The target is a type II toxin-antitoxin system RelE family toxin from Sorangiineae bacterium MSr11954.

Target sequence: MLYSIEYTTHALKFLQALPRETGEVLFDAIERLVDNPKRKGSVRRGNTPSTFYVRVEARDQRYRVSYEIREQRLVIIVLKVNEARVRRRQ

Starting nanobody, numbered sequentially along its chain: QVQLVESGGGSVQAGGSLRLSCAASGNTSKIYIMGWFRQAPGKEREGVAALNIRVGLTYYADSVKGRFTVSLDNAKNTVYLQMNSLKPEDTALYYCAASGYFSFNVTVDESDYDYWGQGTQVTVSA

Modelled complex:
Amino acid sequence: MLYSIEYTTHALKFLQALPRETGEVLFDAIERLVDNPKRKGSVRRGNTPSTFYVRVEARDQRYRVSYEIREQRLVIIVLKVNEARVRRRQ
Amino acid sequence: QVQLVESGGGSVQAGGSLRLSCAASGNTSKIYIMGWFRQAPGKEREGVAALNIRVGLTYYADSVKGRFTVSLDNAKNTVYLQMNSLKPEDTALYYCAASGYFSFNVTVDESDYDYWGQGTQVTVSA
Repeated sequence: MLYSIEYTTHALKFLQALPRETGEVLFDAIERLVDNPKRKGSVRRGNTPSTFYVRVEARDQRYRVSYEIREQRLVIIVLKVNEARVRRRQ
Repeated sequence: QVQLVESGGGSVQAGGSLRLSCAASGNTSKIYIMGWFRQAPGKEREGVAALNIRVGLTYYADSVKGRFTVSLDNAKNTVYLQMNSLKPEDTALYYCAASGYFSFNVTVDESDYDYWGQGTQVTVSA
């Protein structure tokens, strides 16, 4: 079953700021959700049954891609993308 | 390689509408952005509208916002430019173009476009 992918403005703004190679790695990981939106490595967010995230590594940095599955419409909505590593600076 | 063929140009009275088509053929699996450019006599070519076909982001020049709409038919590998409320200043040779460089953005910088059509003439009489 094949899903379409939509992006929020918030998610696109983050993705647009990435280096091209990093952005392409994230794009490929997001596109793999088309065939299986609950694939290995997808983690359900506890308070919402339709919201998930996956971790993606690119260029020694870690990213979290948060998304919602709209099963009735066969749509995955990429809600936001975060870089996990940056907050470790103290 | 990718070939682009425009069609749908012609003559129309001011206030009228035209729909341009751009059929893409060849190795189209690596196309990310489709754009429309135009060149009026004695003017430089300018970007009119563009669509990032992977993320759905669109661009329109200020002079055409609200009047022109770019869209894609994936089944036919065809991008359209619907032109409404046409004005004499829209008279130009219209080119379809495509970019194979990955992006989450949309652009109308000509240097980012790898493939170009031959152009189709649009003439709007007062």

All structures and binding effects described here come from computation, and none is an experimental measurement.

The first mutant carries R54K, V55T, S99T and Y101R, and the predicted effect is positive. In CDR2, K54 keeps the arginine's contact with target F27 and adds a salt bridge to target E31, while T55 lies against target Y7 and L12 as the valine did. In CDR3, R101 stays beside target R20, despite their like charges, and forms a salt bridge with target E24. Binder T99 makes no steady contact. The new charge pairs plausibly explain the gain, although no edit is isolated. This mutant becomes the best design so far.

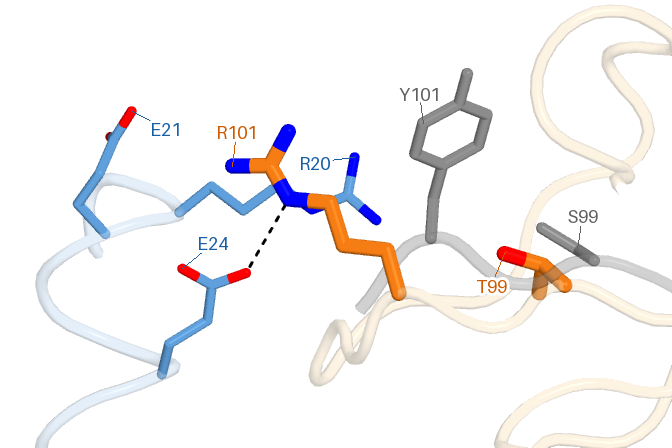
Binder edits Y101R and S99T with target R20, E21 and E24, showing old side chains in gray, new ones in orange and target residues in blue. Dashes in these pictures mark polar contacts in a single prediction; only those that persist from model to model count as bonds in the text.

Adding T28V and Y32K in CDR1 has a positive predicted effect. Binder position 28 has no steady target contact before or after, and K32 rests against target F27 as the tyrosine did. Nearby, binder F104 gains a contact with target L12 and a backbone hydrogen bond to target Q16, while binder N105 loses a hydrogen bond to Q16. The benefit may therefore come from an adjustment of CDR3. Both edits are carried forward.

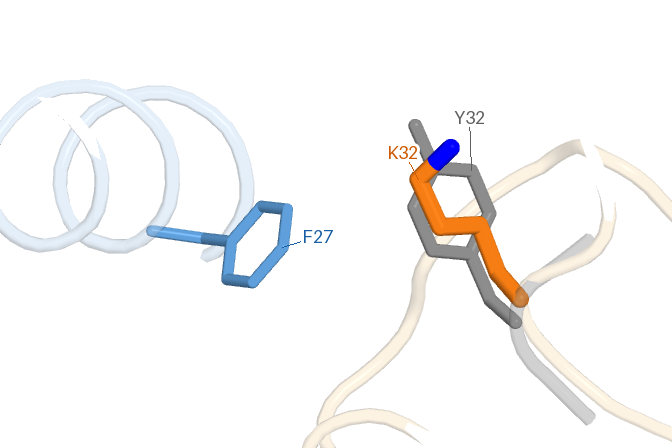
Binder edit Y32K with target F27.

For T55A, F102M, S103Y and F104W, the predicted effect is strongly negative, and the mutant cannot be placed reliably on the target. In the best design so far, binder F104 sits among target Y7, L12, L15, Q16, G23 and F27, and binder F102 also meets F27. Tryptophan may be too large for the largely nonpolar site at 104, but the lost ring at 102, the shorter side chain at 55 or the added bulk at 103 could also contribute. The edits are dropped.

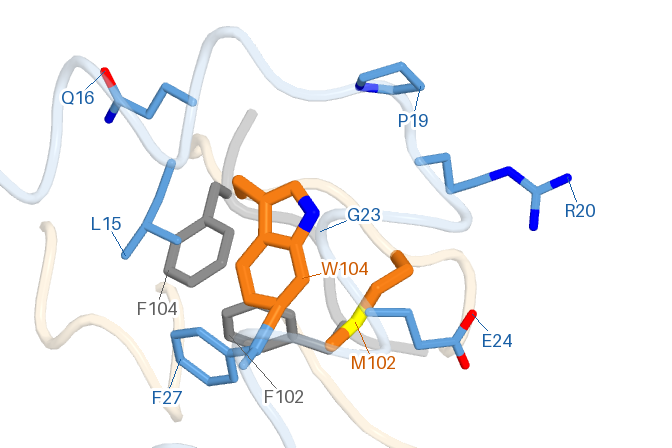
Binder edits F104W and F102M with target L15, Q16, R20, G23 and F27.

The next mutant combines T55D, F102L and D112N. Its predicted effect is strongly negative, with no dependable binding arrangement, and it is discarded. Aspartate brings a charge to a position that faced target Y7 and L12, where shedding water would be costly. Leucine removes the aromatic ring beside target F27, and N112 neutralizes a residue that only grazed target R20.

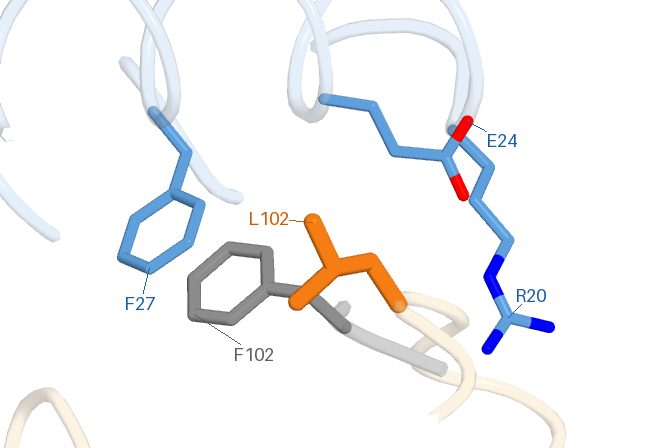
Binder edit F102L, laid onto the earlier design's pose, with target R20, E24 and F27.

S103R, F104L, N105D and D112Y together have a strongly negative predicted effect and are not kept. The complex becomes uncertain, so only the former contacts offer clues. Leucine may fill the F104 site less completely, and arginine puts a positive charge where binder S103 touched target R20. Aspartate also lacks the donor group with which binder N105 can hydrogen-bond to the backbone of target Q16.

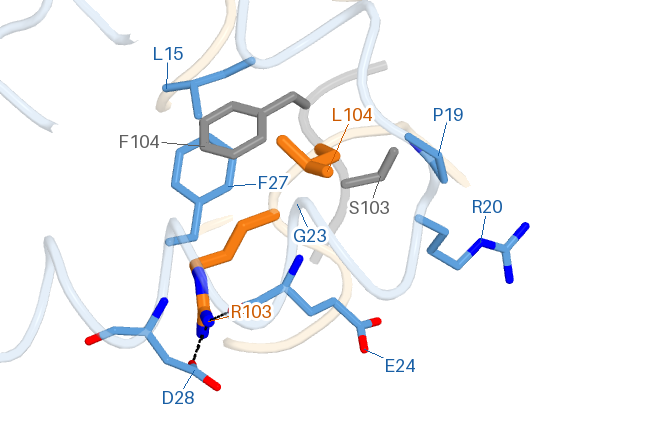
Binder edits F104L and S103R with target L15, R20, G23, F27 and D28.

With K32Y, F102R and F104G, the predicted effect is again strongly negative, and the position of the binder is unresolved. All three original residues touched target F27. Tyrosine at 32 made that contact in earlier designs, so suspicion falls more on the CDR3 edits, which remove both phenylalanine rings and leave no side chain at 104. The best design so far stands.

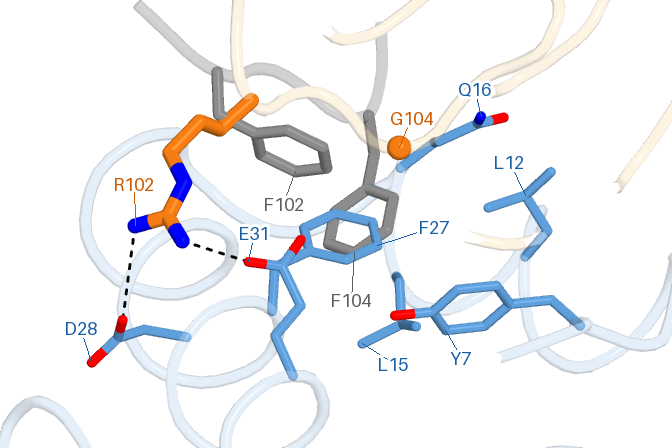
Binder edits F104G and F102R with target Y7, L12, L15, Q16 and F27.

A mutant with L57V, G100K, S103D and N105V shows a strongly negative predicted effect and is set aside. No trustworthy complex emerges. Valine shortens the reach of binder position 57 toward target L12 and Q16, and at 105 it cannot form a side-chain hydrogen bond to Q16. Replacing binder G100, which had no steady contact, and adding a charge at 103 might also alter the loop.

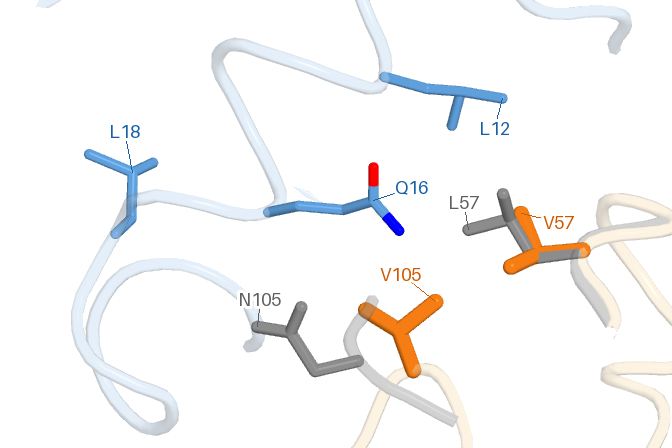
Binder edits N105V and L57V, laid onto the earlier design's pose, with target L12, Q16 and L18.

The predicted effect of T55V with L57V is essentially neutral. Binder V55 keeps target Y7 but loses L12, and V57 keeps target L12 but loses Q16. The salt bridge from binder K54 to target E31 also disappears. These contacts seem to allow some latitude, and L57V alone is unlikely to explain the previous mutant's decline. Neither edit is adopted.

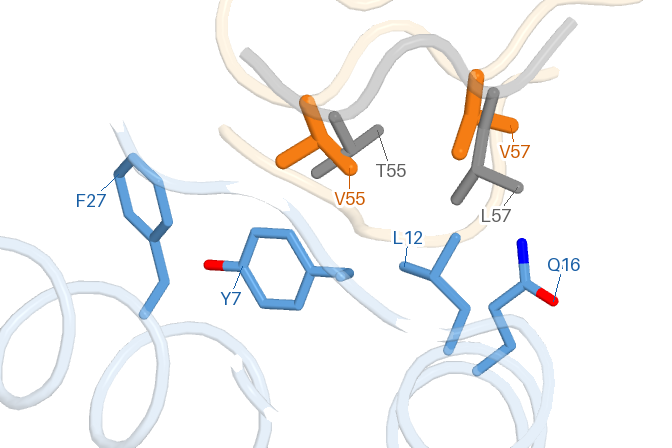
Binder edits T55V and L57V with target Y7, L12, Q16 and F27.

T55I, R101Y and S103Y give a negative predicted effect. Binder Y103 reaches beyond the serine's contact with target R20 to G23, E24 and F27, hydrogen-bonding to E24. However, Y101 gives up the salt bridge to target E24, and I55 loses target L12. Binder K54 also parts from target E31, and binder F102 loses both target F27 and its backbone hydrogen bond to R20. The new tyrosine at 103 may displace F102 without making up for it. The mutant is not retained.

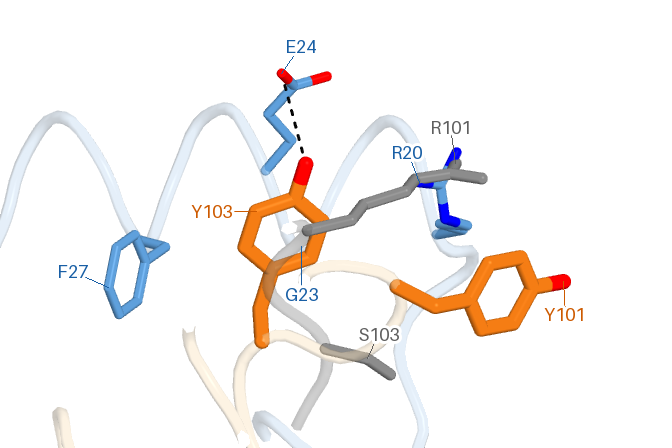
Binder edits S103Y and R101Y with target R20, G23, E24 and F27.

Pairing L57N with F102Y has a strongly negative predicted effect, leaving the binding mode undetermined. Asparagine puts a polar amide where leucine met target L12 and Q16. Tyrosine preserves the ring that lay against target F27 but adds a hydroxyl that needs room and a partner. Either could be responsible, and both are dropped.

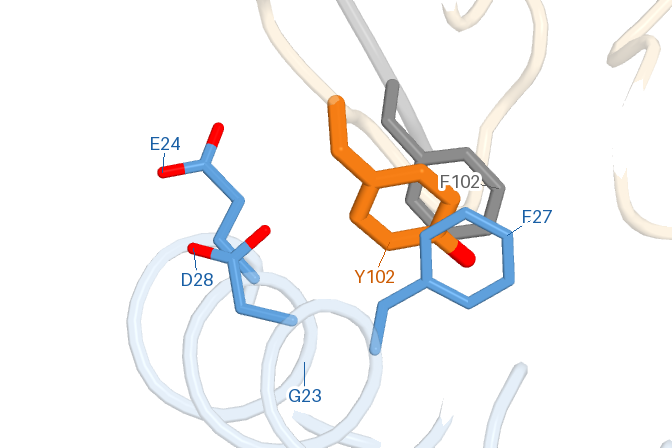
Binder edit F102Y with target G23, E24, F27 and D28.

The predicted effect is strongly negative for K54F, R101Y, F102W and F104W, which yield no reliable complex. The first two edits remove the charges that paired with target E31 and E24. The other two enlarge both rings that contacted target F27, possibly crowding the site. The best design so far is unchanged.

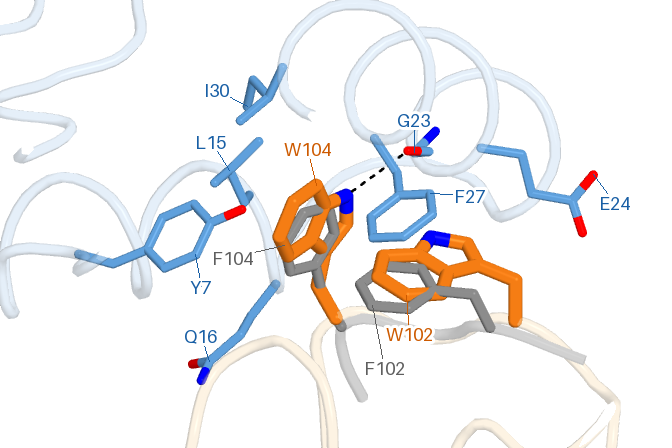
Binder edits F104W and F102W with target Y7, L15, Q16, G23, E24 and F27.

Combining T55V, F102W, F104Y and N105V produces a strongly negative predicted effect, with no convincing placement, and the edits are discarded. Valine at 55 was tolerated earlier, which points toward CDR3. There, both aromatic residues grow, Y104 brings a hydroxyl to a site lined by target L12 and L15, and V105 removes the amide that engaged target Q16.

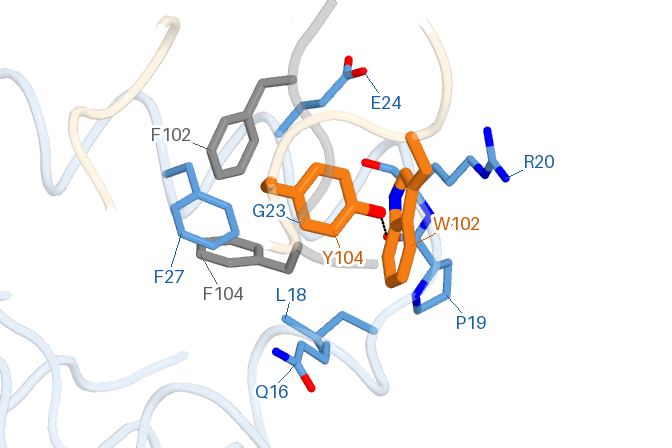
Binder edits F104Y and F102W with target Q16, R20, G23, E24 and F27.

For R101Y, S103Q and F104Y, the predicted effect is strongly negative and the modelled interface is unreliable. Earlier designs with Y101 retained a defined interface, so losing the salt bridge to target E24 is probably not the whole cause. The hydroxyl at 104 may suit its nonpolar site poorly, though the longer side chain at 103, formerly beside target R20, cannot be excluded. None of these edits is kept.

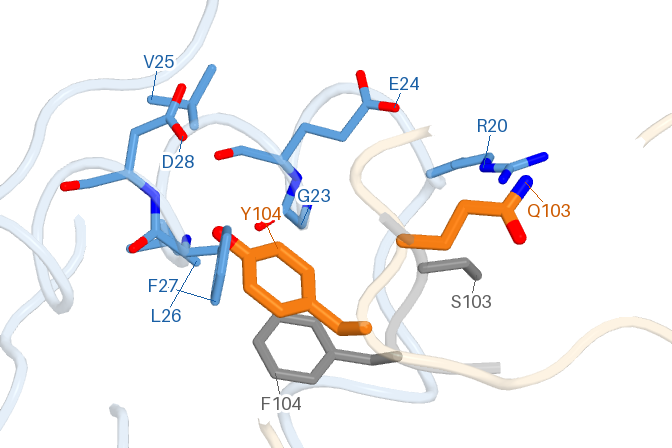
Binder edits F104Y and S103Q, laid onto the earlier design's pose, with target R20, G23, E24 and F27.

M34V, G100F and D112E have a positive predicted effect. Binder D112 only grazed target R20, whereas the longer E112 forms a salt bridge with it. Binder R101 and S103 lose their packing against R20, and R101 loses its salt bridge to target E24. Positions 34 and 100 have no steady target contact before or after, but could influence loop shape. The new charge pair is a plausible, unisolated source of the gain. This mutant becomes the best design so far.

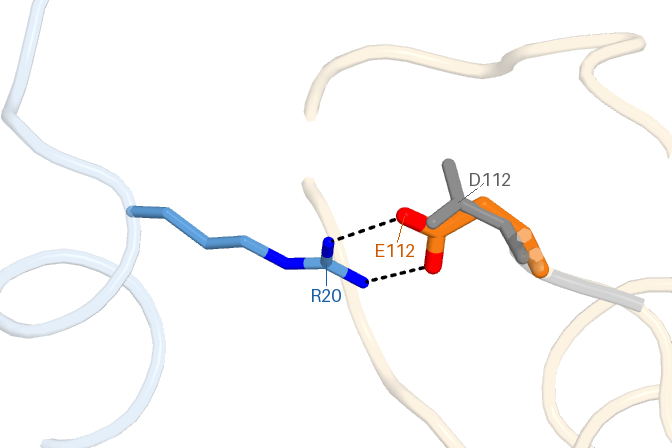
Binder edit D112E with target R20.

On this background, K32R, L57R and F102W show a strongly negative predicted effect, and the binder has no well-defined position. R32 and W102 enlarge side chains that both touched target F27, while R57 puts a charge where leucine met target L12. The edits are dropped.

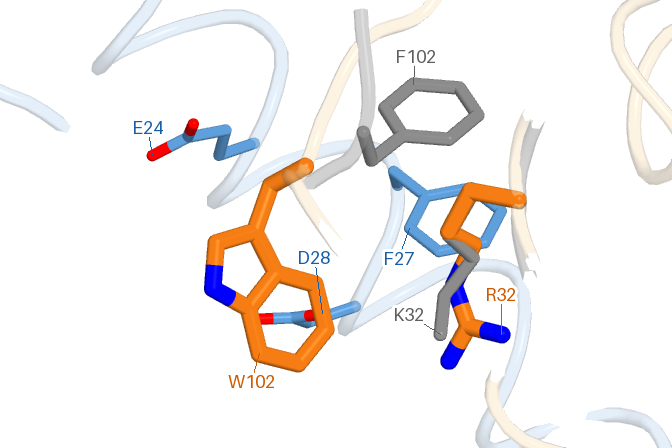
Binder edits F102W and K32R, laid onto the earlier design's pose, with target E24, F27 and D28.

The predicted effect of L57K with F102W is also strongly negative, without a credible complex, so the pair is not adopted. Binder K32 is intact here, showing that a decline does not require editing it. A charge near target L12 and a bulkier ring near target F27 remain inseparable explanations.

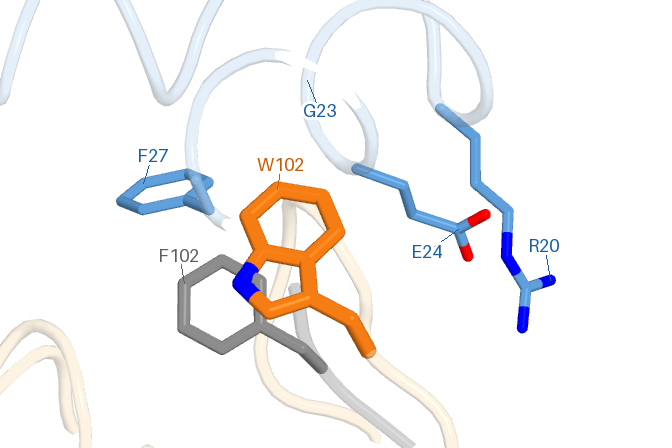
Binder edit F102W with target R20, G23, E24 and F27.

K32W, F102V and F104R have a strongly negative predicted effect and leave the complex uncertain. All three positions previously touched target F27. Tryptophan adds bulk at 32, valine removes the ring at 102, and arginine brings a charge to the mostly nonpolar site of F104, probably at a substantial cost. These edits are discarded.

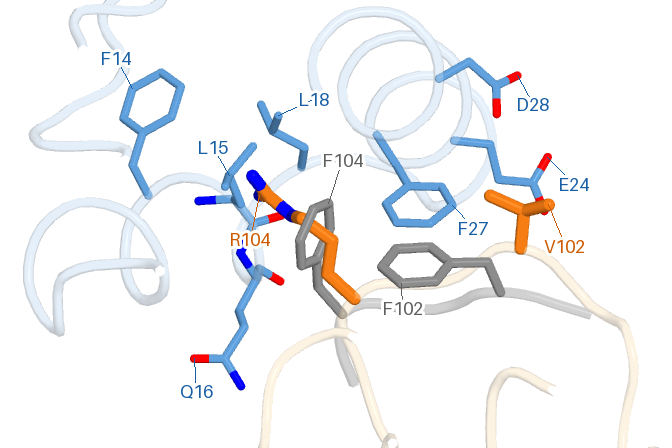
Binder edits F104R and F102V, laid onto the earlier design's pose, with target L15, Q16, E24 and F27.

The overall best design carries T28V, Y32K, M34V, R54K, V55T, S99T, G100F, Y101R and D112E. Its interface is modelled with confidence, and its predicted binding is much better than that of the starting nanobody.

Final sequence: QVQLVESGGGSVQAGGSLRLSCAASGNVSKIKIVGWFRQAPGKEREGVAALNIKTGLTYYADSVKGRFTVSLDNAKNTVYLQMNSLKPEDTALYYCAATFRFSFNVTVDESEYDYWGQGTQVTVSA

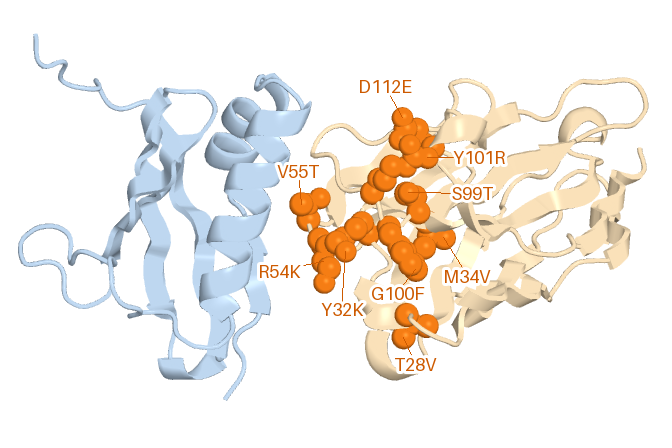
The whole final complex, with the target in pale blue, the binder in pale orange and side chains that differ from the start as orange spheres.

For this target, the predictions favor phenylalanine at binder position 104, set among target Y7, L12, L15, Q16, G23 and F27, and a second phenylalanine at 102 against F27. Every mutant that replaces either fares far worse, although each also carries other edits. Around these rings, the favored binder residues are threonine or valine at 55 near target Y7, leucine or valine at 57 near target L12, asparagine at 105 for the backbone of target Q16, and lysine at 32 beside target F27. Complementary charges accompany the gains, with binder K54 facing target E31 and binder E112 facing target R20. The predictions disfavor combinations that enlarge, shrink or add polarity to the two phenylalanines, put a charge at 55 or 57, or gain contacts at 103 at the expense of F102.